The starting design is an antibody Fv that sits on its target, a DUF3606 domain-containing protein from Burkholderiales, almost entirely by its light-chain loops.

Target sequence: MTQPRPGSEPSSRPALIDPYDEGDMRHWAEKLSVTVEQLREAVAQAGPRPEQVGEYLLRMRADDHRVP

Starting design: VH: EVQLLESGGGLVQPGGSLRLSCAASGFTLSNYSMSWVRQAPGKGLEWVSSIRAKSGSTYYADSVKGRFTISRDNSKNTLYLQMNSLRAEDTAVYYCARATIRPNELGYYMDVWGQGTTVTVSS VL: QAVLTQPASLSASPGASASLTCTLRSGIDVDFNIIYWYQQKPGSPPQYLLRYRTDSYKQQGSGVPSRFSGSKDASANAGILLISGLQSEDEADYYCMILHKDIYVFGGGTKLTVL

The predicted pose of the binder on its target:
Amino acid sequence: MTQPRPGSEPSSRPALIDPYDEGDMRHWAEKLSVTVEQLREAVAQAGPRPEQVGEYLLRMRADDHRVP
Amino acid sequence: EVQLLESGGGLVQPGGSLRLSCAASGFTLSNYSMSWVRQAPGKGLEWVSSIRAKSGSTYYADSVKGRFTISRDNSKNTLYLQMNSLRAEDTAVYYCARATIRPNELGYYMDVWGQGTTVTVSS
Amino acid sequence: QAVLTQPASLSASPGASASLTCTLRSGIDVDFNIIYWYQQKPGSPPQYLLRYRTDSYKQQGSGVPSRFSGSKDASANAGILLISGLQSEDEADYYCMILHKDIYVFGGGTKLTVL
């Protein structure tokens, strides 16, 4: 699947996470407060859109601690 | 009533060891993520270590990695922090805290804190 | 570079409002984080106040008055704790916290004085 690049039309389109660019992965992992390994799994499961990745990551953290 | 009670603090020389205990009552400790958080005199809160409920995975702040070990004993419903190779900068009140998440919510918060136990590392 | 930065102190009058900021390090995006807030009074352990991600994903701690609320200032990359109708009992230290790469990170704390 091809990732859109900055400056593509339309001009206001949000950037997508590029799972094949190690620098982009480190950048997004820092922005989202996760490890690169966690980000790689999230992009694989939820796709490259940052909002969907963020929601997936929050849900995964909740599931690890849901059981009282 | 849910409670946490720390013990095992005291005065110790640099290079020494202490084991802190945190006795839980009113809930099953192993069903929750548990943490140690410390506060040096006149300073802010510093997270030290956590153990996750399900996996039992352990996490440590860089400042204590390799020196401190978090563990639990389910039969005693008690959390531990083994502290080795103690340094002056480890002087603090040590709190244990329970982390939980409510159904239908995302994220964790430390909802129950103990009273703290004081560790002083000094000659 | 500290992950979270809070002003060391803040003063406000009884009945007024206080806005406590928690700024995330450049490179971390406040929009993708849940900001947790704790209150600590002298001689006591911290107590959980609330958490805020968005208006649709926020939670008030048990027994915490509604005059405590959370928000964000995205242009400042900061979480905000608003305390309205300040009372003398609100004089305390306030800490923000996030979960960063599987570990909890606290801010340095803000001492709120109610004069």

Numbering is sequential along each chain rather than by an antibody scheme. Every structure and outcome here is a computed prediction, not a laboratory measurement.

Light-chain R25, D29, R53 and K101 form salt bridges with the target's E30, K31, E55 and E30, respectively. Light-chain F32 and I34 cover hydrophobic surface at the target's L32, P50 and L58, while light-chain N33 and H100 hydrogen-bond to target S33. Each mutant is built from and compared with the parent, the best design so far.

The first mutant, light-chain F32I/Y57E, is predicted to be neutral for binding. The isoleucine keeps the phenylalanine's contact with target L32 but trades P50 for G54, L57 and L58, suggesting that either hydrophobic shape suits this patch. Light-chain position 57 makes no lasting contact before or after. The pose shifts, light-chain R53 loses its salt bridge, and the parent stays.

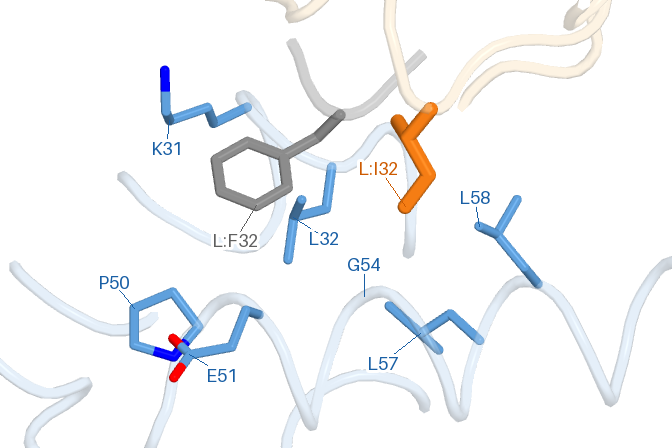
Light-chain F32I, with the old side chain gray, the new one orange, and target residues including L32, P50 and L58 blue. In every panel, a dashed line is a polar contact in that particular model; a bond that most other predictions lack is treated as absent in the text.

With light-chain G27W/Y57R/L99N introduced, predicted affinity falls sharply. In the parent, light-chain G27 bonds backbone to backbone with target K31, and light-chain L99 rests against target R61. The mutant cannot be placed reliably, so there are no new contacts to explain the loss.

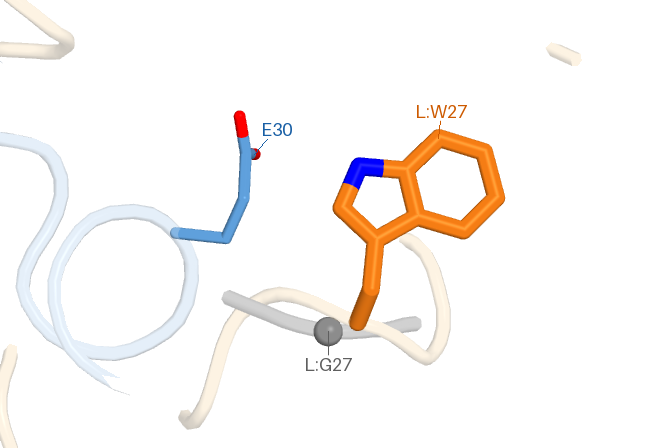
Light-chain G27W beside target E30.

Modeling suggests that, upon heavy-chain A99I/I101V and light-chain N33H, the binder gains a great deal of affinity. The pose shifts, and heavy-chain positions that had little or no contact engage: I99 meets target H65, and V101 meets target H65 and R66. Heavy-chain S33, S55 and R102 add hydrogen bonds to the target's H65, D64 and R66, respectively. Light-chain H33 keeps the bond to target S33 and also lies against L32. Recruiting the heavy chain plausibly explains the gain, though no replacement is tested alone. This becomes the parent.

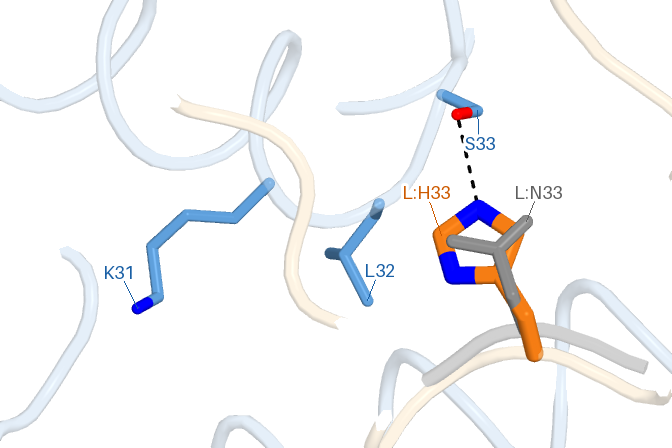
Light-chain N33H with target K31, L32 and S33.

Following light-chain H33N/I34M, the modeled complex is about equally stable. The restored asparagine still hydrogen-bonds to target S33, and methionine covers target L58 as isoleucine did. Unless methionine is masking a loss, this suggests that the previous gain comes mainly from the heavy-chain replacements. The parent is kept.

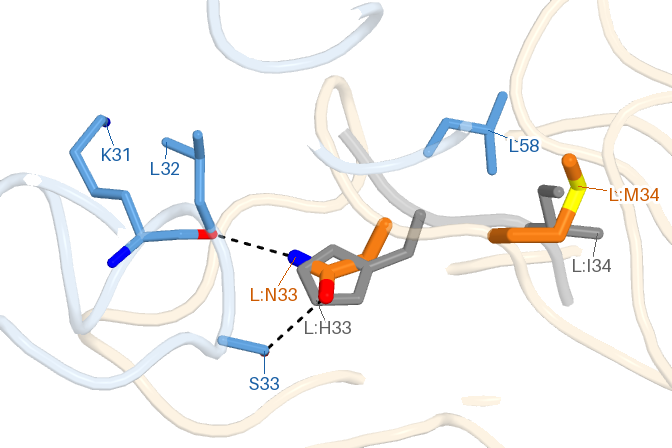
Light-chain H33N/I34M with target K31, L32, S33 and L58.

Heavy-chain N104L is predicted to be unfavorable for binding. The asparagine only grazes target R66, and leucine makes no lasting contact. Yet heavy-chain R102 and E105 lose their backbone hydrogen bonds to R66, so the asparagine may help shape the loop. A new salt bridge from heavy-chain K54 to target D63 apparently cannot compensate.

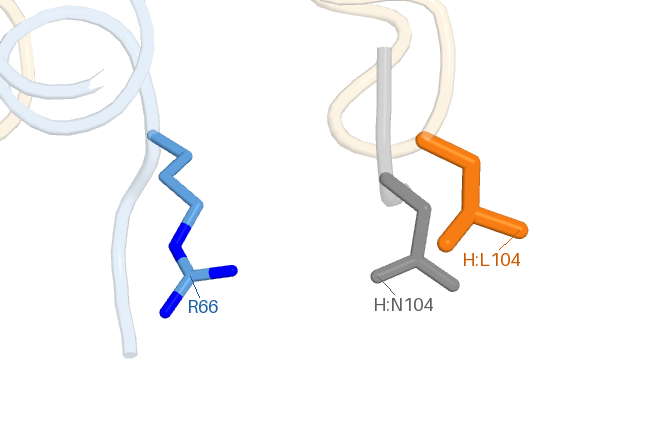
Heavy-chain N104L near target R66.

With heavy-chain K54I/L106D and light-chain H100S in place, computed affinity drops steeply. Heavy-chain I54 touches target R66 but gives up the lysine's hold on D64 and P68. Heavy-chain D106 loses target R59 and puts a charge against hydrophobic L58, probably a poor match. Light-chain S100 loses the histidine's hydrogen bond to target S33. Any of these could contribute.

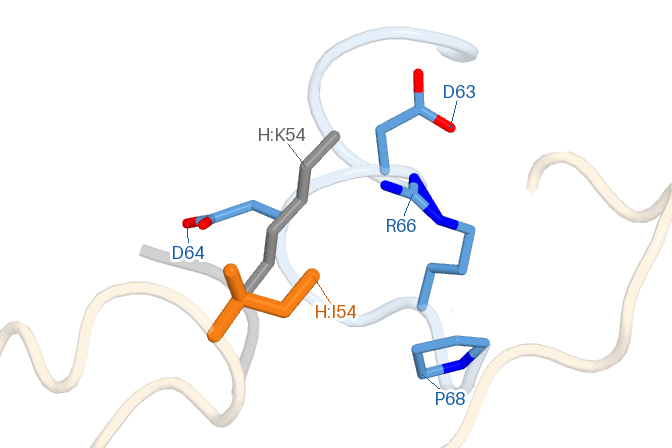
Heavy-chain K54I with target D63, D64, R66 and P68.

Modeling suggests that heavy-chain S33H with light-chain G27A/H100Y costs the binder affinity. Heavy-chain position 33 switches its hydrogen bond from target H65 to D64, and light-chain position 100 switches from target S33 to E30. Light-chain A27 preserves the backbone bond to target K31. The heavy chain's backbone bonds to target R66 disappear, so the larger side chains may be disturbing the fit.

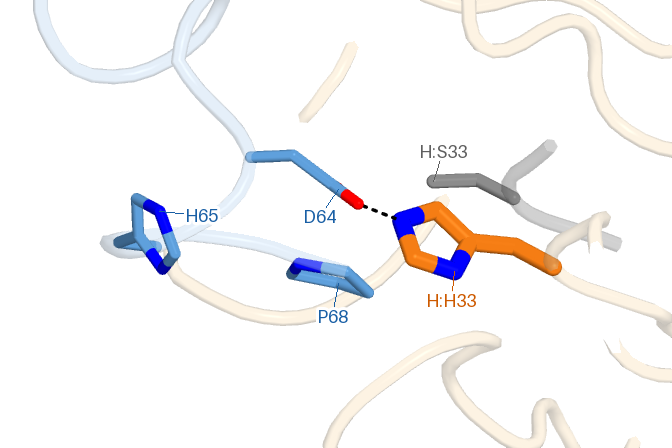
Heavy-chain S33H with target D64, H65 and P68.

Following heavy-chain A53V, the complex is predicted to be more stable. Alanine only brushes the target's D64, H65 and V67, whereas valine settles against H65 and R66. As the sole replacement, it earns the credit, probably because its extra methyl groups fill a small gap. It is carried forward.

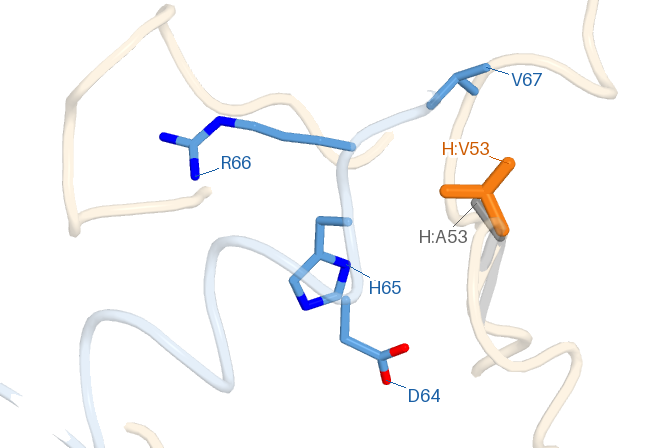
Heavy-chain A53V with target D64, H65, R66 and V67.

The computed effect of light-chain I28W/Y104Q is unfavorable for binding. Tryptophan lies against target E30 just as isoleucine did, while glutamine loses the tyrosine's faint contact with target H65. Heavy-chain S55 and Y108 also release target D64 and A62, respectively, which hints at a looser fit around H65.

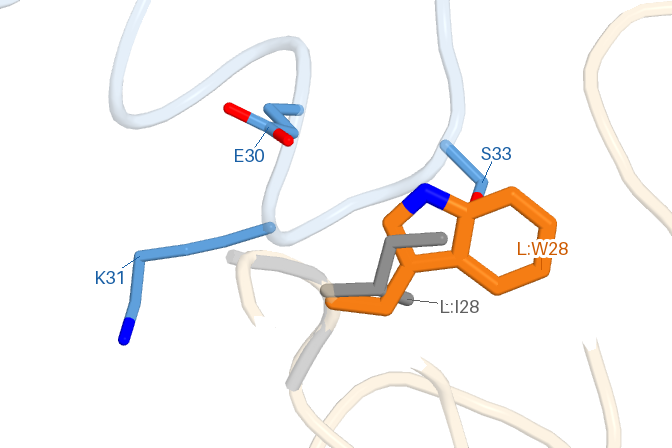
Light-chain I28W with target E30, K31 and S33.

With heavy-chain N31S and light-chain L99A introduced, predicted affinity rises. Both side chains shrink: the serine largely withdraws from target V67, while the alanine still touches target R61. Light-chain Y104 gains a hydrogen bond to target H65, even as light-chain R25 and I28 lose their grip on target E30. Less bulk may let the binder settle toward H65, though neither replacement is isolated. This is the new parent.

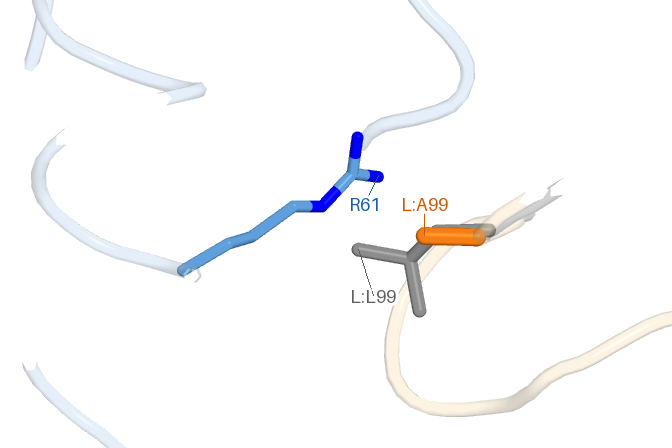
Light-chain L99A beside target R61.

Modeling suggests that, upon heavy-chain R52Y/L106H and light-chain I28Y, the binder loses affinity. The new residues all add contacts: heavy-chain Y52 with target D64, heavy-chain H106 with target E55, and light-chain Y28 with target E30 and S33. However, light-chain H100 lets go of target S33, and light-chain K101 loses its backbone bond to target R61. Those established contacts may be worth more than the additions.

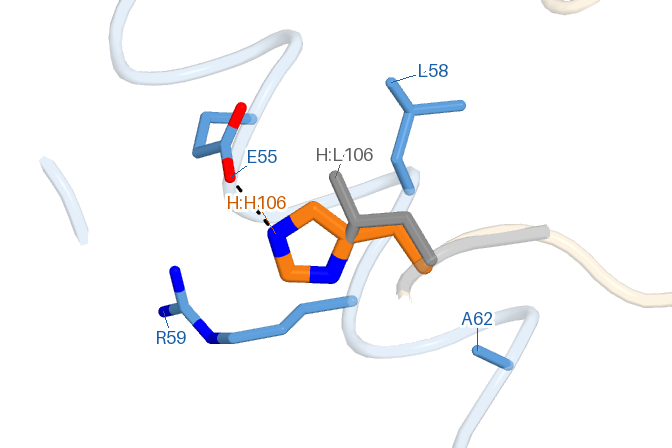
Heavy-chain L106H with target E55, L58, R59 and A62.

Following heavy-chain N104Q/L106W and light-chain H100G, the modeled complex is far less stable. Glutamine skims target R66 as asparagine did, and tryptophan adds target E55 to the leucine's contacts. Glycine, lacking a side chain, forfeits the hydrogen bond to target S33, and light-chain A99 and K101 lose hold of target R61. A loosened light-chain loop is a plausible cause, though the heavy-chain replacements may share the blame.

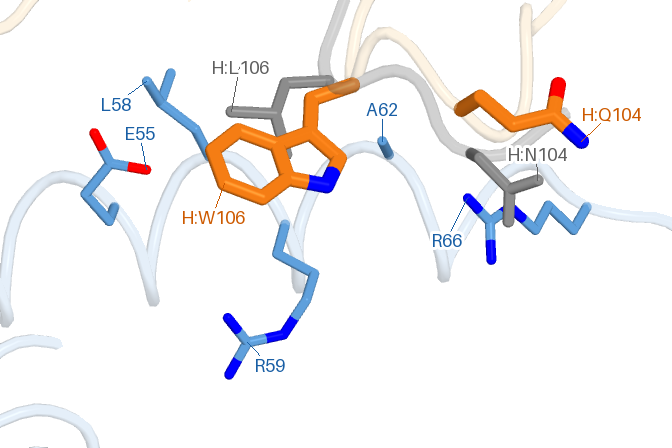
Heavy-chain N104Q/L106W with target E55, L58, R59 and R66.

Heavy-chain S33G with light-chain D29S/Y104P is predicted to be strongly unfavorable for binding. The glycine and proline both abandon hydrogen bonds to target H65. Light-chain S29 keeps the backbone bond to target K31 but, being uncharged, cannot keep the salt bridge. Losing polar contacts at both ends of the site probably explains the decline.

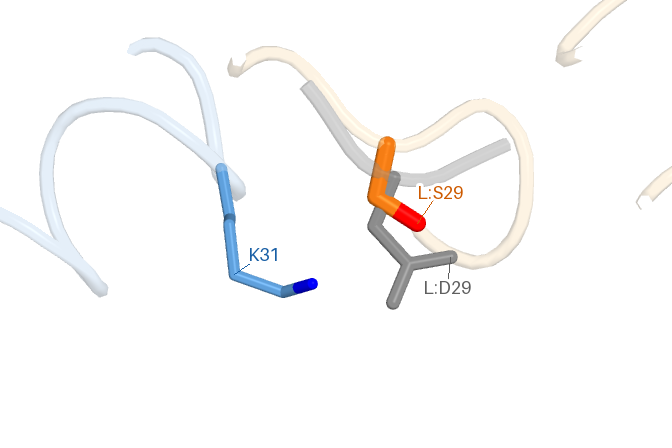
Light-chain D29S beside target K31.

With heavy-chain I99V/Y108W and light-chain I28L introduced, expected affinity holds about steady. Both heavy-chain positions stay against target H65, although tryptophan drops the tyrosine's contacts with R61 and A62. Light-chain L28 leans more fully on target E30. These conservative replacements seem tolerated, perhaps because H65 remains covered. The parent stays.

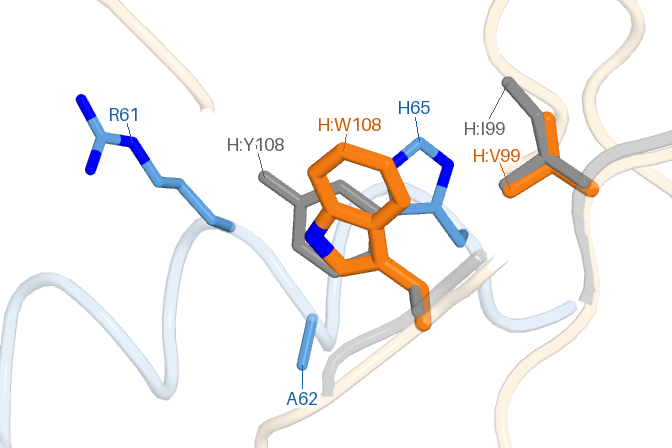
Heavy-chain I99V/Y108W with target R61, A62 and H65.

Modeling suggests that, upon heavy-chain K54R/E105D, the binder retains roughly the same affinity. Both replacements preserve charge, and aspartate keeps the glutamate's backbone bond to target R66. Arginine stays on target D64, adding a backbone bond there and a contact with P68, without evident benefit. The parent is unchanged.

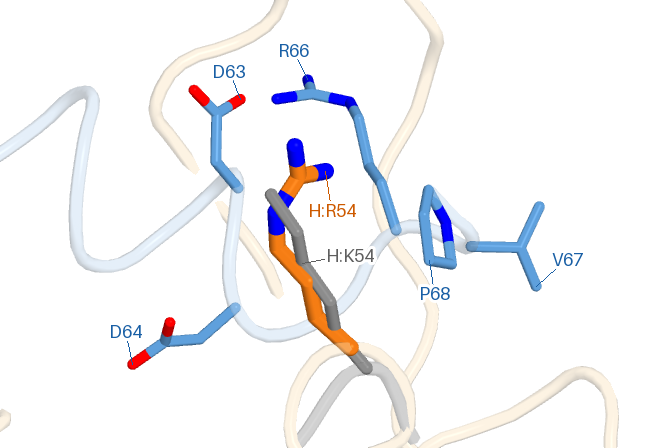
Heavy-chain K54R with target D63, D64, R66, V67 and P68.

The best design overall carries heavy-chain N31S/A53V/A99I/I101V and light-chain N33H/L99A. It is predicted to bind far better than the starting design, with a confidently modeled interface.

Final design: VH: EVQLLESGGGLVQPGGSLRLSCAASGFTLSSYSMSWVRQAPGKGLEWVSSIRVKSGSTYYADSVKGRFTISRDNSKNTLYLQMNSLRAEDTAVYYCARITVRPNELGYYMDVWGQGTTVTVSS VL: QAVLTQPASLSASPGASASLTCTLRSGIDVDFHIIYWYQQKPGSPPQYLLRYRTDSYKQQGSGVPSRFSGSKDASANAGILLISGLQSEDEADYYCMIAHKDIYVFGGGTKLTVL

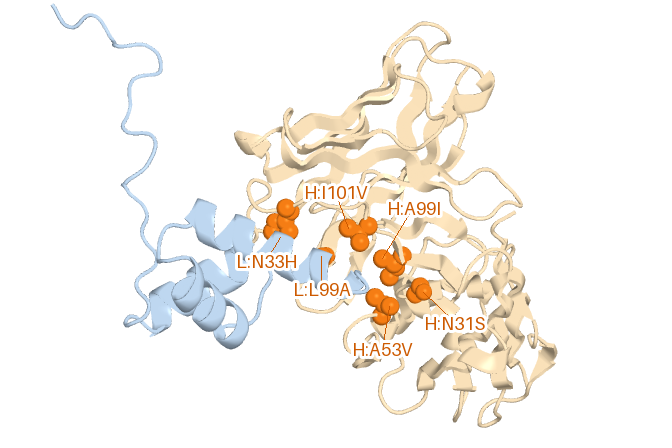
The whole final complex, with the target pale blue, the binder pale orange, and side chains that differ from the start as orange spheres.

The predictions favor a binder that surrounds the target's H65 and R66 while holding on to its K31 to S33 stretch. Around H65, that means compact, branched hydrophobic residues at heavy-chain 53, 99 and 101, an aromatic ring at heavy-chain 108, and hydrogen-bonding side chains such as heavy-chain S33 and light-chain Y104. Asparagine is preferred to leucine at heavy-chain 104, possibly because it supports the loop's backbone bonds to target R66.

Across the rest of the site, the favored design has hydrophobic residues at light-chain 32 and 34 and heavy-chain 106 over the target's L32 and L58, an acid at light-chain 29 facing target K31, and histidine at light-chain 100 against target S33. A small alanine suffices at light-chain 99. Every mutant that replaces heavy-chain S33 or L106, or light-chain G27, H100 or Y104, is predicted to bind worse, although each carries other replacements too. The predictions argue for leaving those residues alone, and against adding bulk that wins new contacts at the expense of the hydrogen bonds to target S33, H65 and R66.